Designing a minibinder for a Roadblock/LAMTOR2 domain

The surface covered by the binder lies along the helices near the C-terminus of the target, a Roadblock/LAMTOR2 domain-containing protein from Chloroflexota, and takes in neighbouring loops, strands and part of the first helix. The binder is a helical protein of 81 residues. All structures and binding effects here are model predictions, and experiments might show something different.

Target sequence: MNTLETLIQEIRNELGADFISTDIVGMDGLSIAGGSANPDFDAAKASARFAMVMNLAAKSSDKMNMGAVDHNLVTTDQAYVITRFLGDNSYYWGLAITRNAVLGLAYILMDDYAERIWEAIPR

Starting binder sequence: SDDEKEKLLKRVYKILKRRFKRLLKRVKKNGKPEEAKRKAKKLRRYFKEFMKEYKVKPGNKKLLKEFDTATDKFLQEIESQ

Predicted starting complex, target first:
């Protein structure tokens, strides 16, 4: 299991039952690593759709002169979906967790892991 | 439960302290103190927002103060690099 896969497994273990899915995604919408606790979750479709969300957020912030985008949160009836730019923003990290999750913990965990995940991306 | 909340708070505090150590190590290695200061202030905001979102017993205000003190000490150490 490579370093990136190991880091993903650690996040999954930290979130336990609150974990739904995670992916490390290029801005072209293609996932390079990830995992899901839900076999019916279409990770490829979600990765592509949220790449579009992240691209639009970055473009919108730039047009509004609001600076760099750090992350995006989508709250649905079923989940919190957090998407966060990594490193030079050539990749983003998507994490879906249940509505029972402590959102603040998820943010803190992602901040703790983000740099290591970025450094582990083969490039 | 209150016991579970306290365990969670201590876990969060350990994660944030570990992050400060990583930031300081990186500044010593590559000399980017302004980026490290910005990240440390972001962590301070995250912890304060966590404390608001997850109501904490009065005894746990001690951990908030300890974290604020640790953040100030970290920022002073960055200034000396």
């Amino acid at each position: 299991m490579n370093t990136l896969e190991t880091l993903i497994q650690e996040i999954r273990n930290e979130l336990g039952a609150d974990f739904i899915s995670t992916d490390i995604v290029g801005m072209d919408g293609l996932s390079i690593a990830g995992g899901s606790a839900n076999p019916d979750f279409d990770a490829a479709k979600a990765s592509a759709r949220f790449a579009m969300v992240m691209n639009l957020a970055a473009k919108s912030s730039d047009k509004m002169n609001m600076g760099a985008v750090d992350h995006n949160l989508v709250t649905t009836d079923q989940a919190y979906v957090i998407t966060r730019f990594l490193g030079d923003n050539s990749y983003y990290w998507g994490l879906a967790i249940t509505r029972n999750a402590v959102l603040g913990l998820a943010y803190i965990l992602m901040d703790d892991y983000a740099e290591r995940i970025w450094e582990a991306i083969p490039r | 439960s209150d016991d579970e909340k306290e365990k969670l708070l201590k876990r969060v505090y350990k994660i944030l302290k570990r992050r400060f150590k990583r930031l300081l190590k990186r500044v010593k290695k590559n000399g980017k103190p302004e980026e490290a200061k910005r990240k440390a202030k972001k962590l301070r905001r995250y912890f304060k927002e966590f404390m608001k979102e997850y109501k904490v017993k009065p005894g746990n205000k001690k951990l908030l103060k300890e974290f604020d003190t640790a953040t100030d000490k970290f920022l002073q150490e960055i200034e000396s690099q």

Each trial makes substitutions in the binder and is compared with the parent sequence, the best design up to that point. Target residues are marked as such, and all others belong to the binder.

Trial 1. How does the K42Y variant bind the target compared with the parent sequence?

Result: It is predicted to bind more weakly. Position 42, in the second helix, trades a positive charge for an aromatic ring. Neither the starting design nor this variant has a reliable pose on the target, so contacts cannot explain the difference. K42 stays.

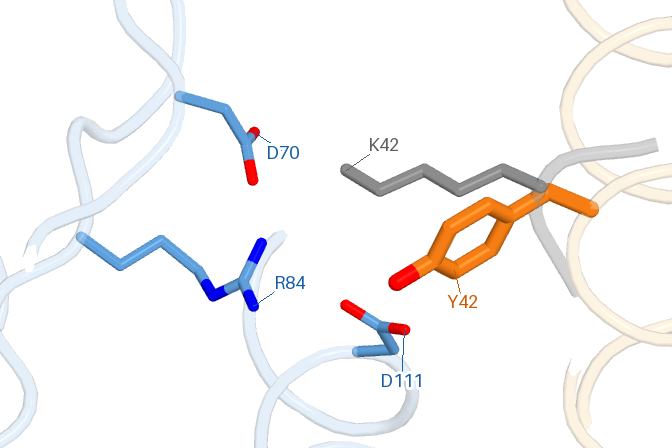
K42Y near target D70, R84 and D111, with the old side chain gray, the new one orange and target residues blue. Only one of the repeated predictions is pictured each time, with dashes for its possible hydrogen bonds; a bond that most other predictions lack is treated as absent in the text.

Trial 2. What verdict would you give R19A with E49F?

Result: Strongly favourable; predicted binding goes far up. A definite pose emerges, with A19 in the first helix resting against target D112, and F49 in the second lying on target L103, G104 and Y107. A ring plausibly suits that nonpolar patch better than a carboxylate, though the gain cannot be divided between the substitutions. Both are carried forward.

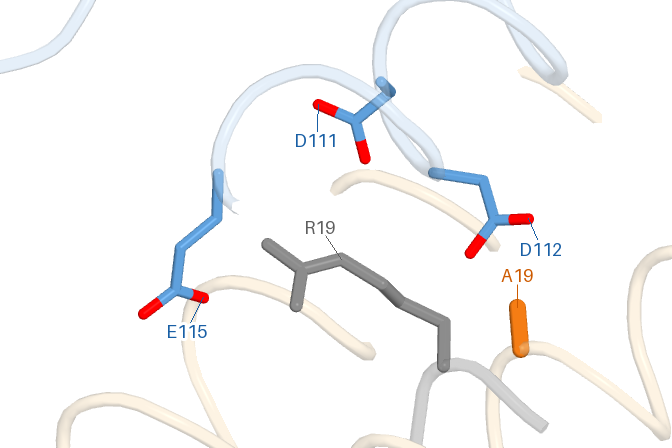
R19A near target D111, D112 and E115.

Trial 3. Would a variant with L43R and E53D be preferred over the parent sequence?

Result: No, the parent is predicted to bind far better. In the second helix, L43 packs against target D111, whereas R43 forms salt bridges with target D111 and D112. E53 lies on target V102 and L103 and hydrogen-bonds to the backbone of target L103 and G104. D53 keeps none of this, perhaps because it is too short, and the pose shifts.

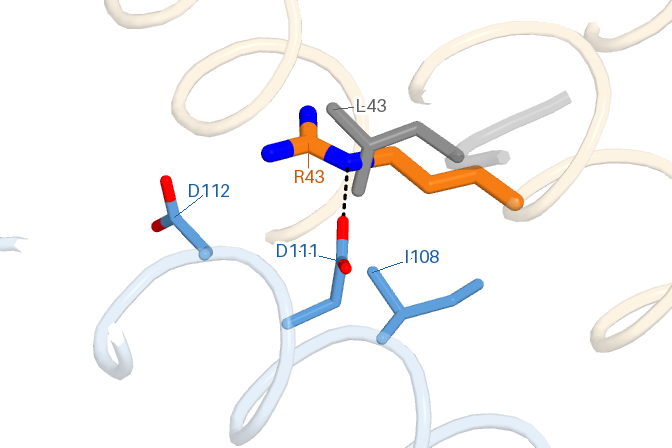
L43R near target I108, D111 and D112.

Trial 4. If F50L were the only difference from the parent sequence, would binding remain the same?

Result: No, it is predicted to fall sharply. F50, in the second helix, touches target V102 and G104, while the smaller leucine reaches only G104. Y46 gains contact with target I108 but loses its hydrogen bond to target D70, and A19 leaves target D112. In this parent, the ring may help seat the helix.

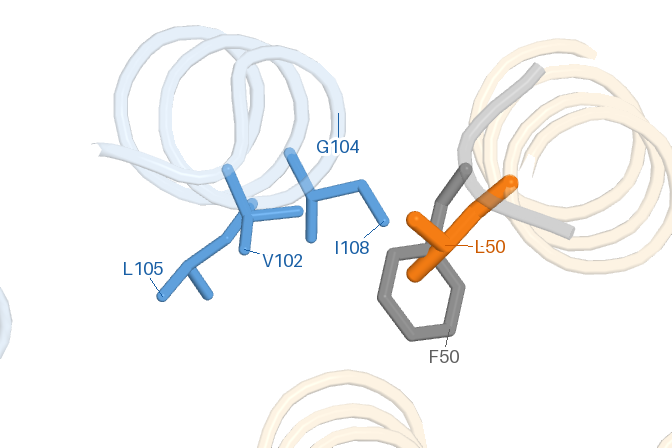
F50L near target V102, G104, L105 and I108.

Trial 5. Does a variant with L8F and K42R bind more tightly or more loosely than the parent sequence?

Result: Much more loosely, by prediction. In the first helix, F8 presses on target V102 and L105, which L8 only grazes. K42 forms salt bridges with target D70 and D111, but R42 keeps only the one to D111, and Y46 loses its hydrogen bonds to target D70 and R84. These polar losses may outweigh the added packing.

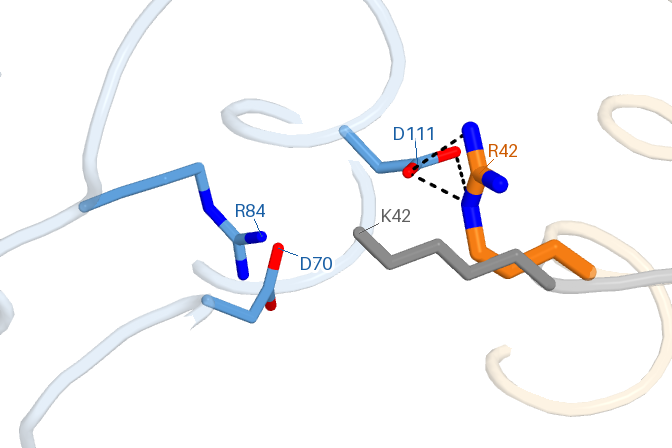
K42R near target D70, R84 and D111.

Trial 6. What is the impact of R11E with Y46W on binding strength?

Result: Predicted strength decreases greatly, and no dependable pose remains. R11, in the first helix, binds target E14 through a salt bridge and a backbone hydrogen bond, so a glutamate there would face a like charge. Y46 packs on target Y107 and D111 and hydrogen-bonds to target D70 and R84, using a hydroxyl that tryptophan lacks. Either change could be responsible.

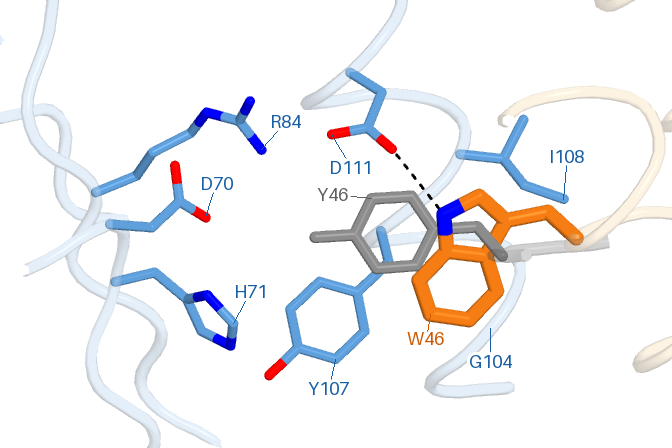
Y46W near target D70, H71, R84, G104, Y107, I108 and D111.

Trial 7. How does a variant with V12F and L43F bind compared with the parent sequence?

Result: It is predicted to bind far more weakly. V12, in the first helix, only brushes target L105 and I108, while F12 packs against them and target G104. F43 adds target I108 to the D111 contact of L43. However, K39 loses its salt bridge to target E115, and Y46 its hydrogen bonds to target D70 and R84. The added bulk may displace these polar groups.

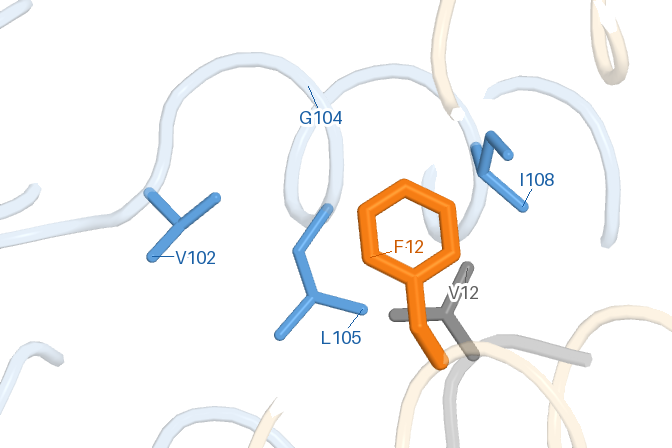
V12F near target V102, G104, L105 and I108.

Trial 8. What verdict would you give L8K with L16Y?

Result: Strongly unfavourable; predicted binding goes far down. In the first helix, L16 packs on target I108, but Y16 finds no lasting contact. L8 grazes target V102 and L105, and K8 only V102. Leucines probably match this hydrophobic surface better than a charge and a bulky polar ring do.

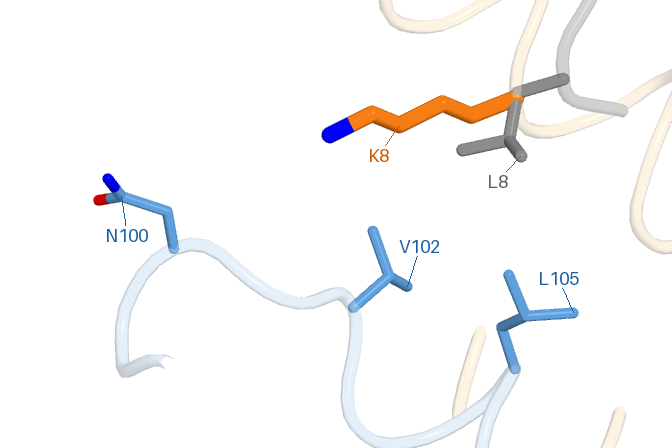
L8K near target N100, V102 and L105.

Trial 9. Would a variant with I15V and K42E be preferred over the parent sequence?

Result: No, the parent is predicted to bind far better, and the variant has no settled pose. Valine shortens I15, which packs on target L109 from the first helix. K42E reverses a charge paired with target D70 and D111. Repulsion is a likely cause, although it is not tested alone.

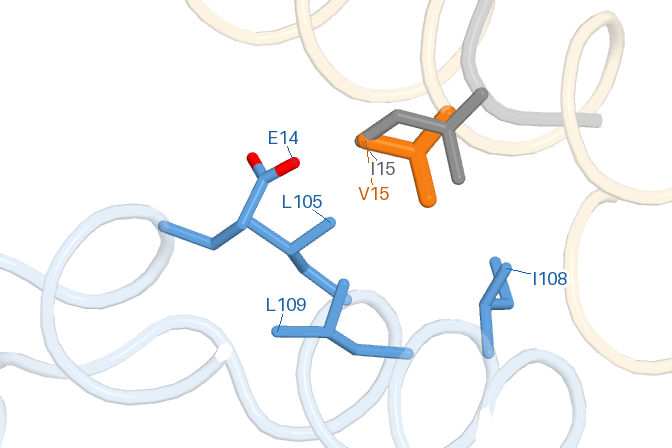
I15V near target E14, L105, I108 and L109.

Trial 10. If R18H and A19R were the only differences from the parent sequence, would binding remain the same?

Result: No, it is predicted to decrease. H18 gives up the light contact of R18 with target E14. The restored R19 still touches target D112 and adds a salt bridge to target D111, but R22 stops packing on target R116, and K42 on target D111. A long side chain at 19 may crowd its neighbours.

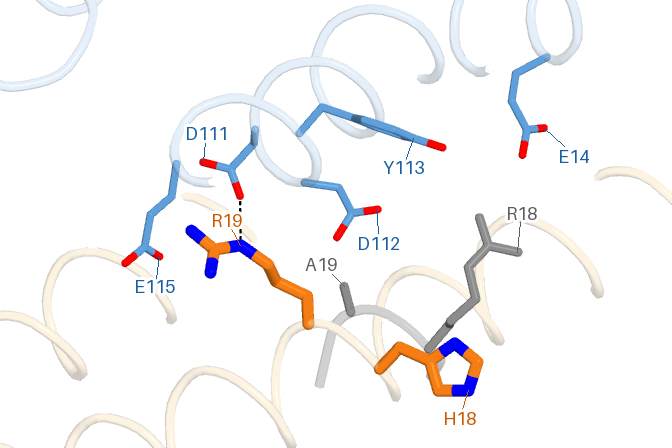
A19R and R18H near target E14, D111, D112, Y113 and E115.

Trial 11. Does the L43R variant bind more tightly or more loosely than the parent sequence?

Result: More loosely, by prediction. R43 replaces the leucine's packing on target D111 with a salt bridge, while K42 loses its own bridge and packing there. The two positive side chains appear to compete for one carboxylate. The loss is smaller than in trial 3, suggesting that E53D does additional harm.

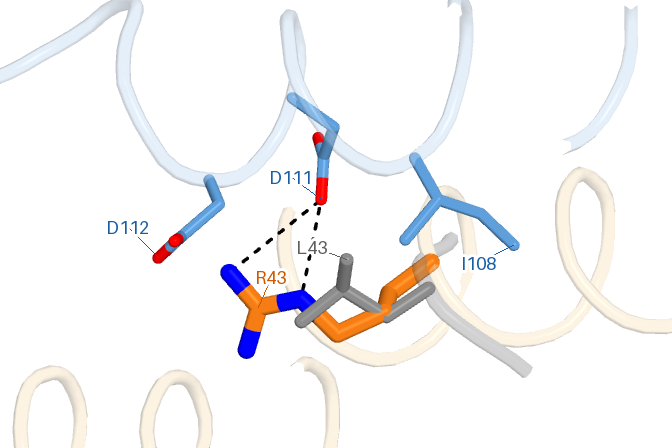
L43R near target I108, D111 and D112.

Trial 12. What is the impact of E35R with Y54L on binding strength?

Result: Predicted strength increases. In the second helix, E35 sits close to the like charge of target E115, whereas R35 forms a salt bridge with it, taking over from K39. L54 touches target V102 as Y54 does. Y46 gains target I108 and loses its hydrogen bond to target D70. Turning repulsion into attraction is a plausible explanation, though Y54L may contribute. Both are carried forward.

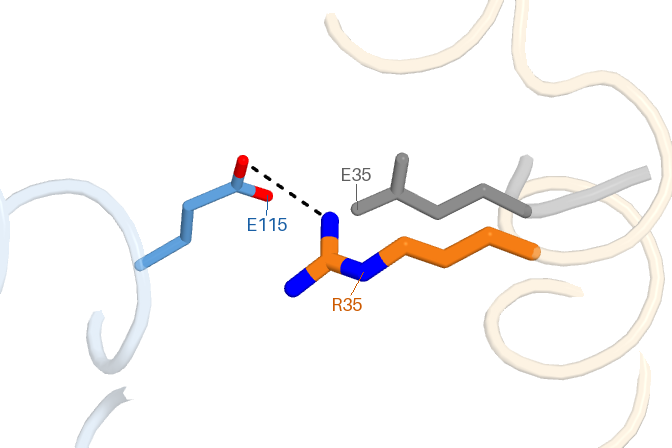
E35R near target E115.

Trial 13. How does the F50Y variant bind compared with the parent sequence?

Result: It is predicted to bind far more weakly, with no reliable pose. F50 now packs on target V102, G104 and I108. Tyrosine adds only a hydroxyl, which probably lacks room or a hydrogen-bonding partner on this nonpolar patch.

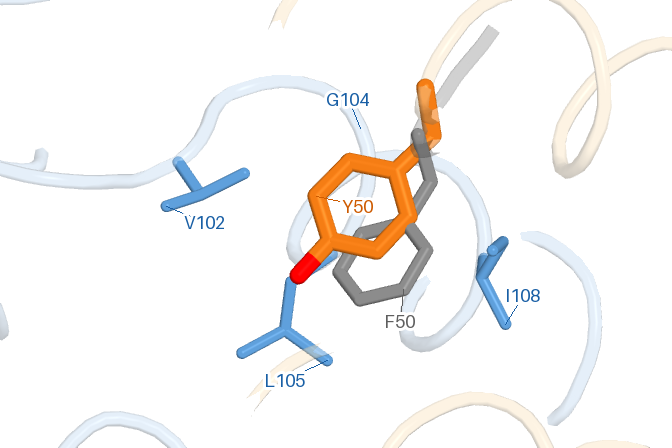
F50Y near target V102, G104, L105 and I108.

Trial 14. What verdict would you give F50L in the current parent sequence?

Result: Favourable; predicted binding goes up. L50 keeps target G104 and gives up target V102 and I108, while V12 now packs on I108. The same substitution does far worse in trial 4, so its effect depends on E35R, Y54L or both. Leucines at 50 and 54 may fit well together, but the contacts do not settle this. F50L is carried forward.

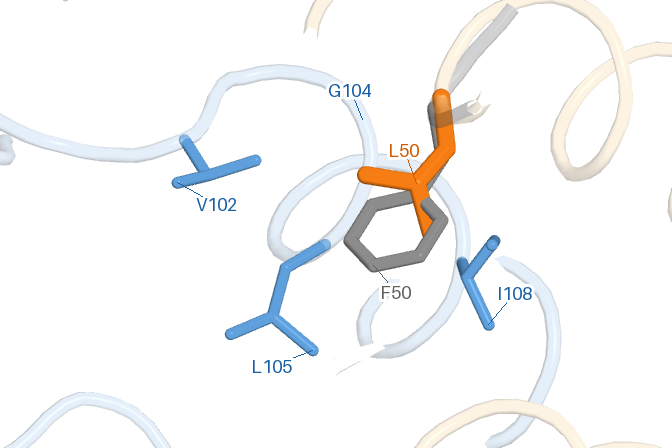
F50L near target V102, G104, L105 and I108.

Trial 15. Would a variant with K29R and D72A be preferred over the parent sequence?

Result: No, the parent is predicted to bind far better, and the variant lacks a dependable pose. Neither K29 in the first helix nor D72 in the third has a lasting target contact, so the interface offers no explanation. An effect on the binder's own fold is possible.

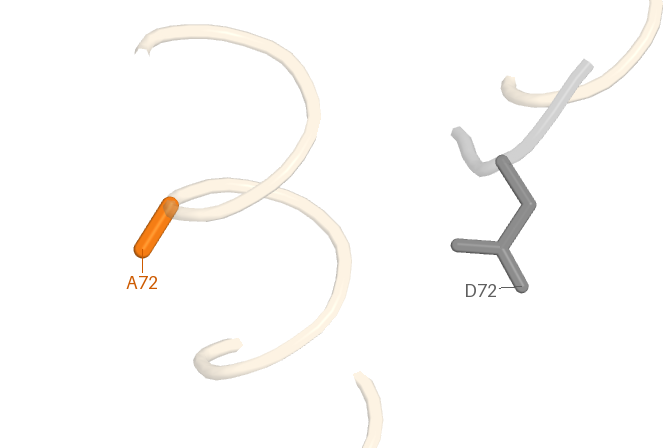
D72A with the variant laid onto the parent's pose, and no target residue close enough to draw.

Trial 16. If K42P and L43I were the only differences from the parent sequence, would binding remain the same?

Result: No, it is predicted to fall sharply, leaving no settled pose. Proline removes the charge that pairs with target D70 and D111, and it tends to disrupt helices. Isoleucine also reshapes the side chain at 43 that rests on target D111, so the causes cannot be separated.

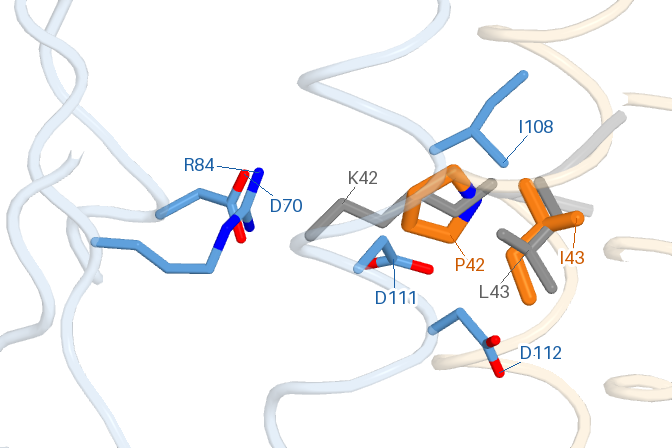
K42P and L43I laid onto the parent's pose, near target D70, R84, I108, D111 and D112.

Trial 17. Does a variant with I15L and E53K bind more tightly or more loosely than the parent sequence?

Result: Much more loosely, by prediction, and its pose is uncertain. I15 only skims target E14, I108, L109 and D112, and leucine is a conservative replacement. E53K is the likelier cause, since lysine cannot accept hydrogen bonds from the backbone of target L103 and G104 as glutamate can.

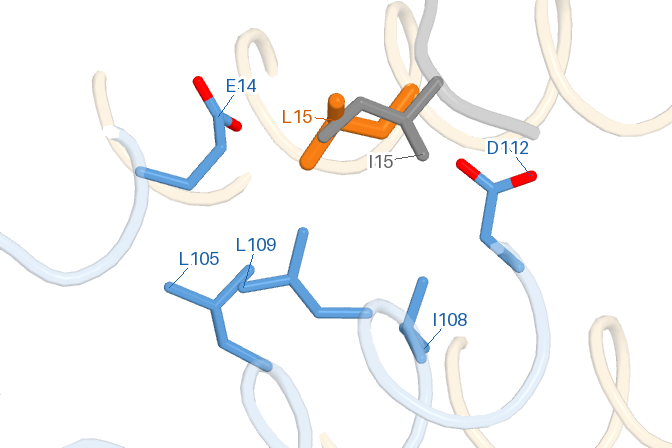
I15L near target E14, L105, I108, L109 and D112.

Trial 18. What is the impact of I15M with F49Y on binding strength?

Result: Predicted strength decreases. M15 turns a light touch on target L109 into firm packing, but R11 loses its hydrogen bond to the backbone of target E14. Y49 keeps target L103 and G104 yet loses target Y107, perhaps because the hydroxyl moves the ring. Either substitution could account for the decline.

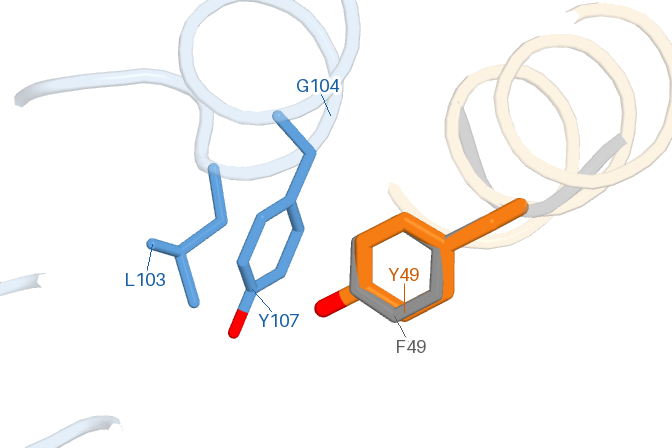
F49Y near target L103, G104 and Y107.

Trial 19. How does the R22T variant bind compared with the parent sequence?

Result: It is predicted to bind more weakly. From the first helix, R22 forms a salt bridge with target D112 and packs on target R116 despite their like charges. Threonine, short and neutral, holds neither. Y46 regains its hydrogen bond to target D70, which apparently does not compensate.

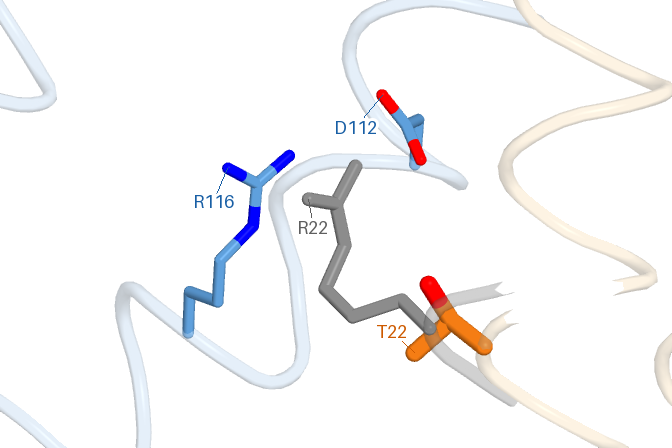
R22T near target D112 and R116.

The best design overall comes from trial 14 and carries R19A, E35R, E49F, F50L and Y54L. It is predicted to bind far better than the start, with a confidently modelled interface.

Final binder sequence: SDDEKEKLLKRVYKILKRAFKRLLKRVKKNGKPERAKRKAKKLRRYFKFLMKELKVKPGNKKLLKEFDTATDKFLQEIESQ

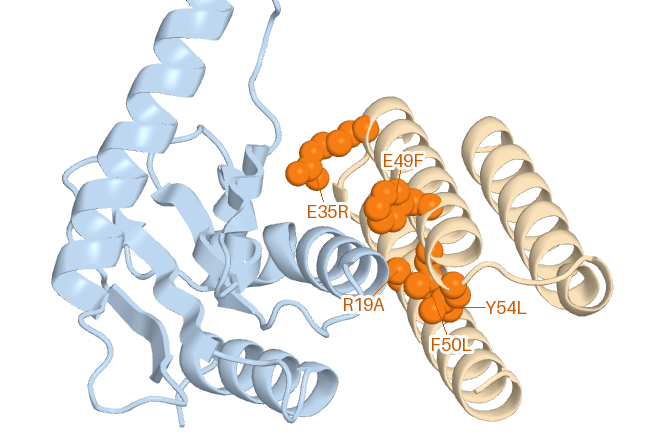
The final complex, with the target pale blue, the binder pale orange and side chains that differ from the start as orange spheres.

On the target's hydrophobic patch, the predictions favor closely fitting nonpolar side chains. F49 covers target L103, G104 and Y107, L50 meets target G104, L8 and L54 meet target V102, and V12 and L16 meet target I108. Leucine is preferred at 50 only in the parent carrying R35 and L54. At the edge of the patch, they favor a glutamate at 53 that reaches the target backbone, and a tyrosine at 46 that packs on target Y107, I108 and D111 while hydrogen-bonding to target R84.

Around this patch, they favor positive charges matched to the target's acids: R11 with target E14, R22 with target D112, R26 and R35 with target E115, R26 also with target E119, and K42 with target D70 and D111. K39 adds a hydrogen bond to the backbone of target D111, and position 43 does best as a leucine resting on that residue.

The predictions argue against arginine at 43, tyrosine at 50 and threonine at 22. With less certainty, because these changes come in pairs or without a pose, they also disfavor replacing K42 or E53, restoring arginine at 19, and putting larger rings at 8, 12, 16, 43 or 46. An added contact is worth little here if it displaces one the interface already relies on.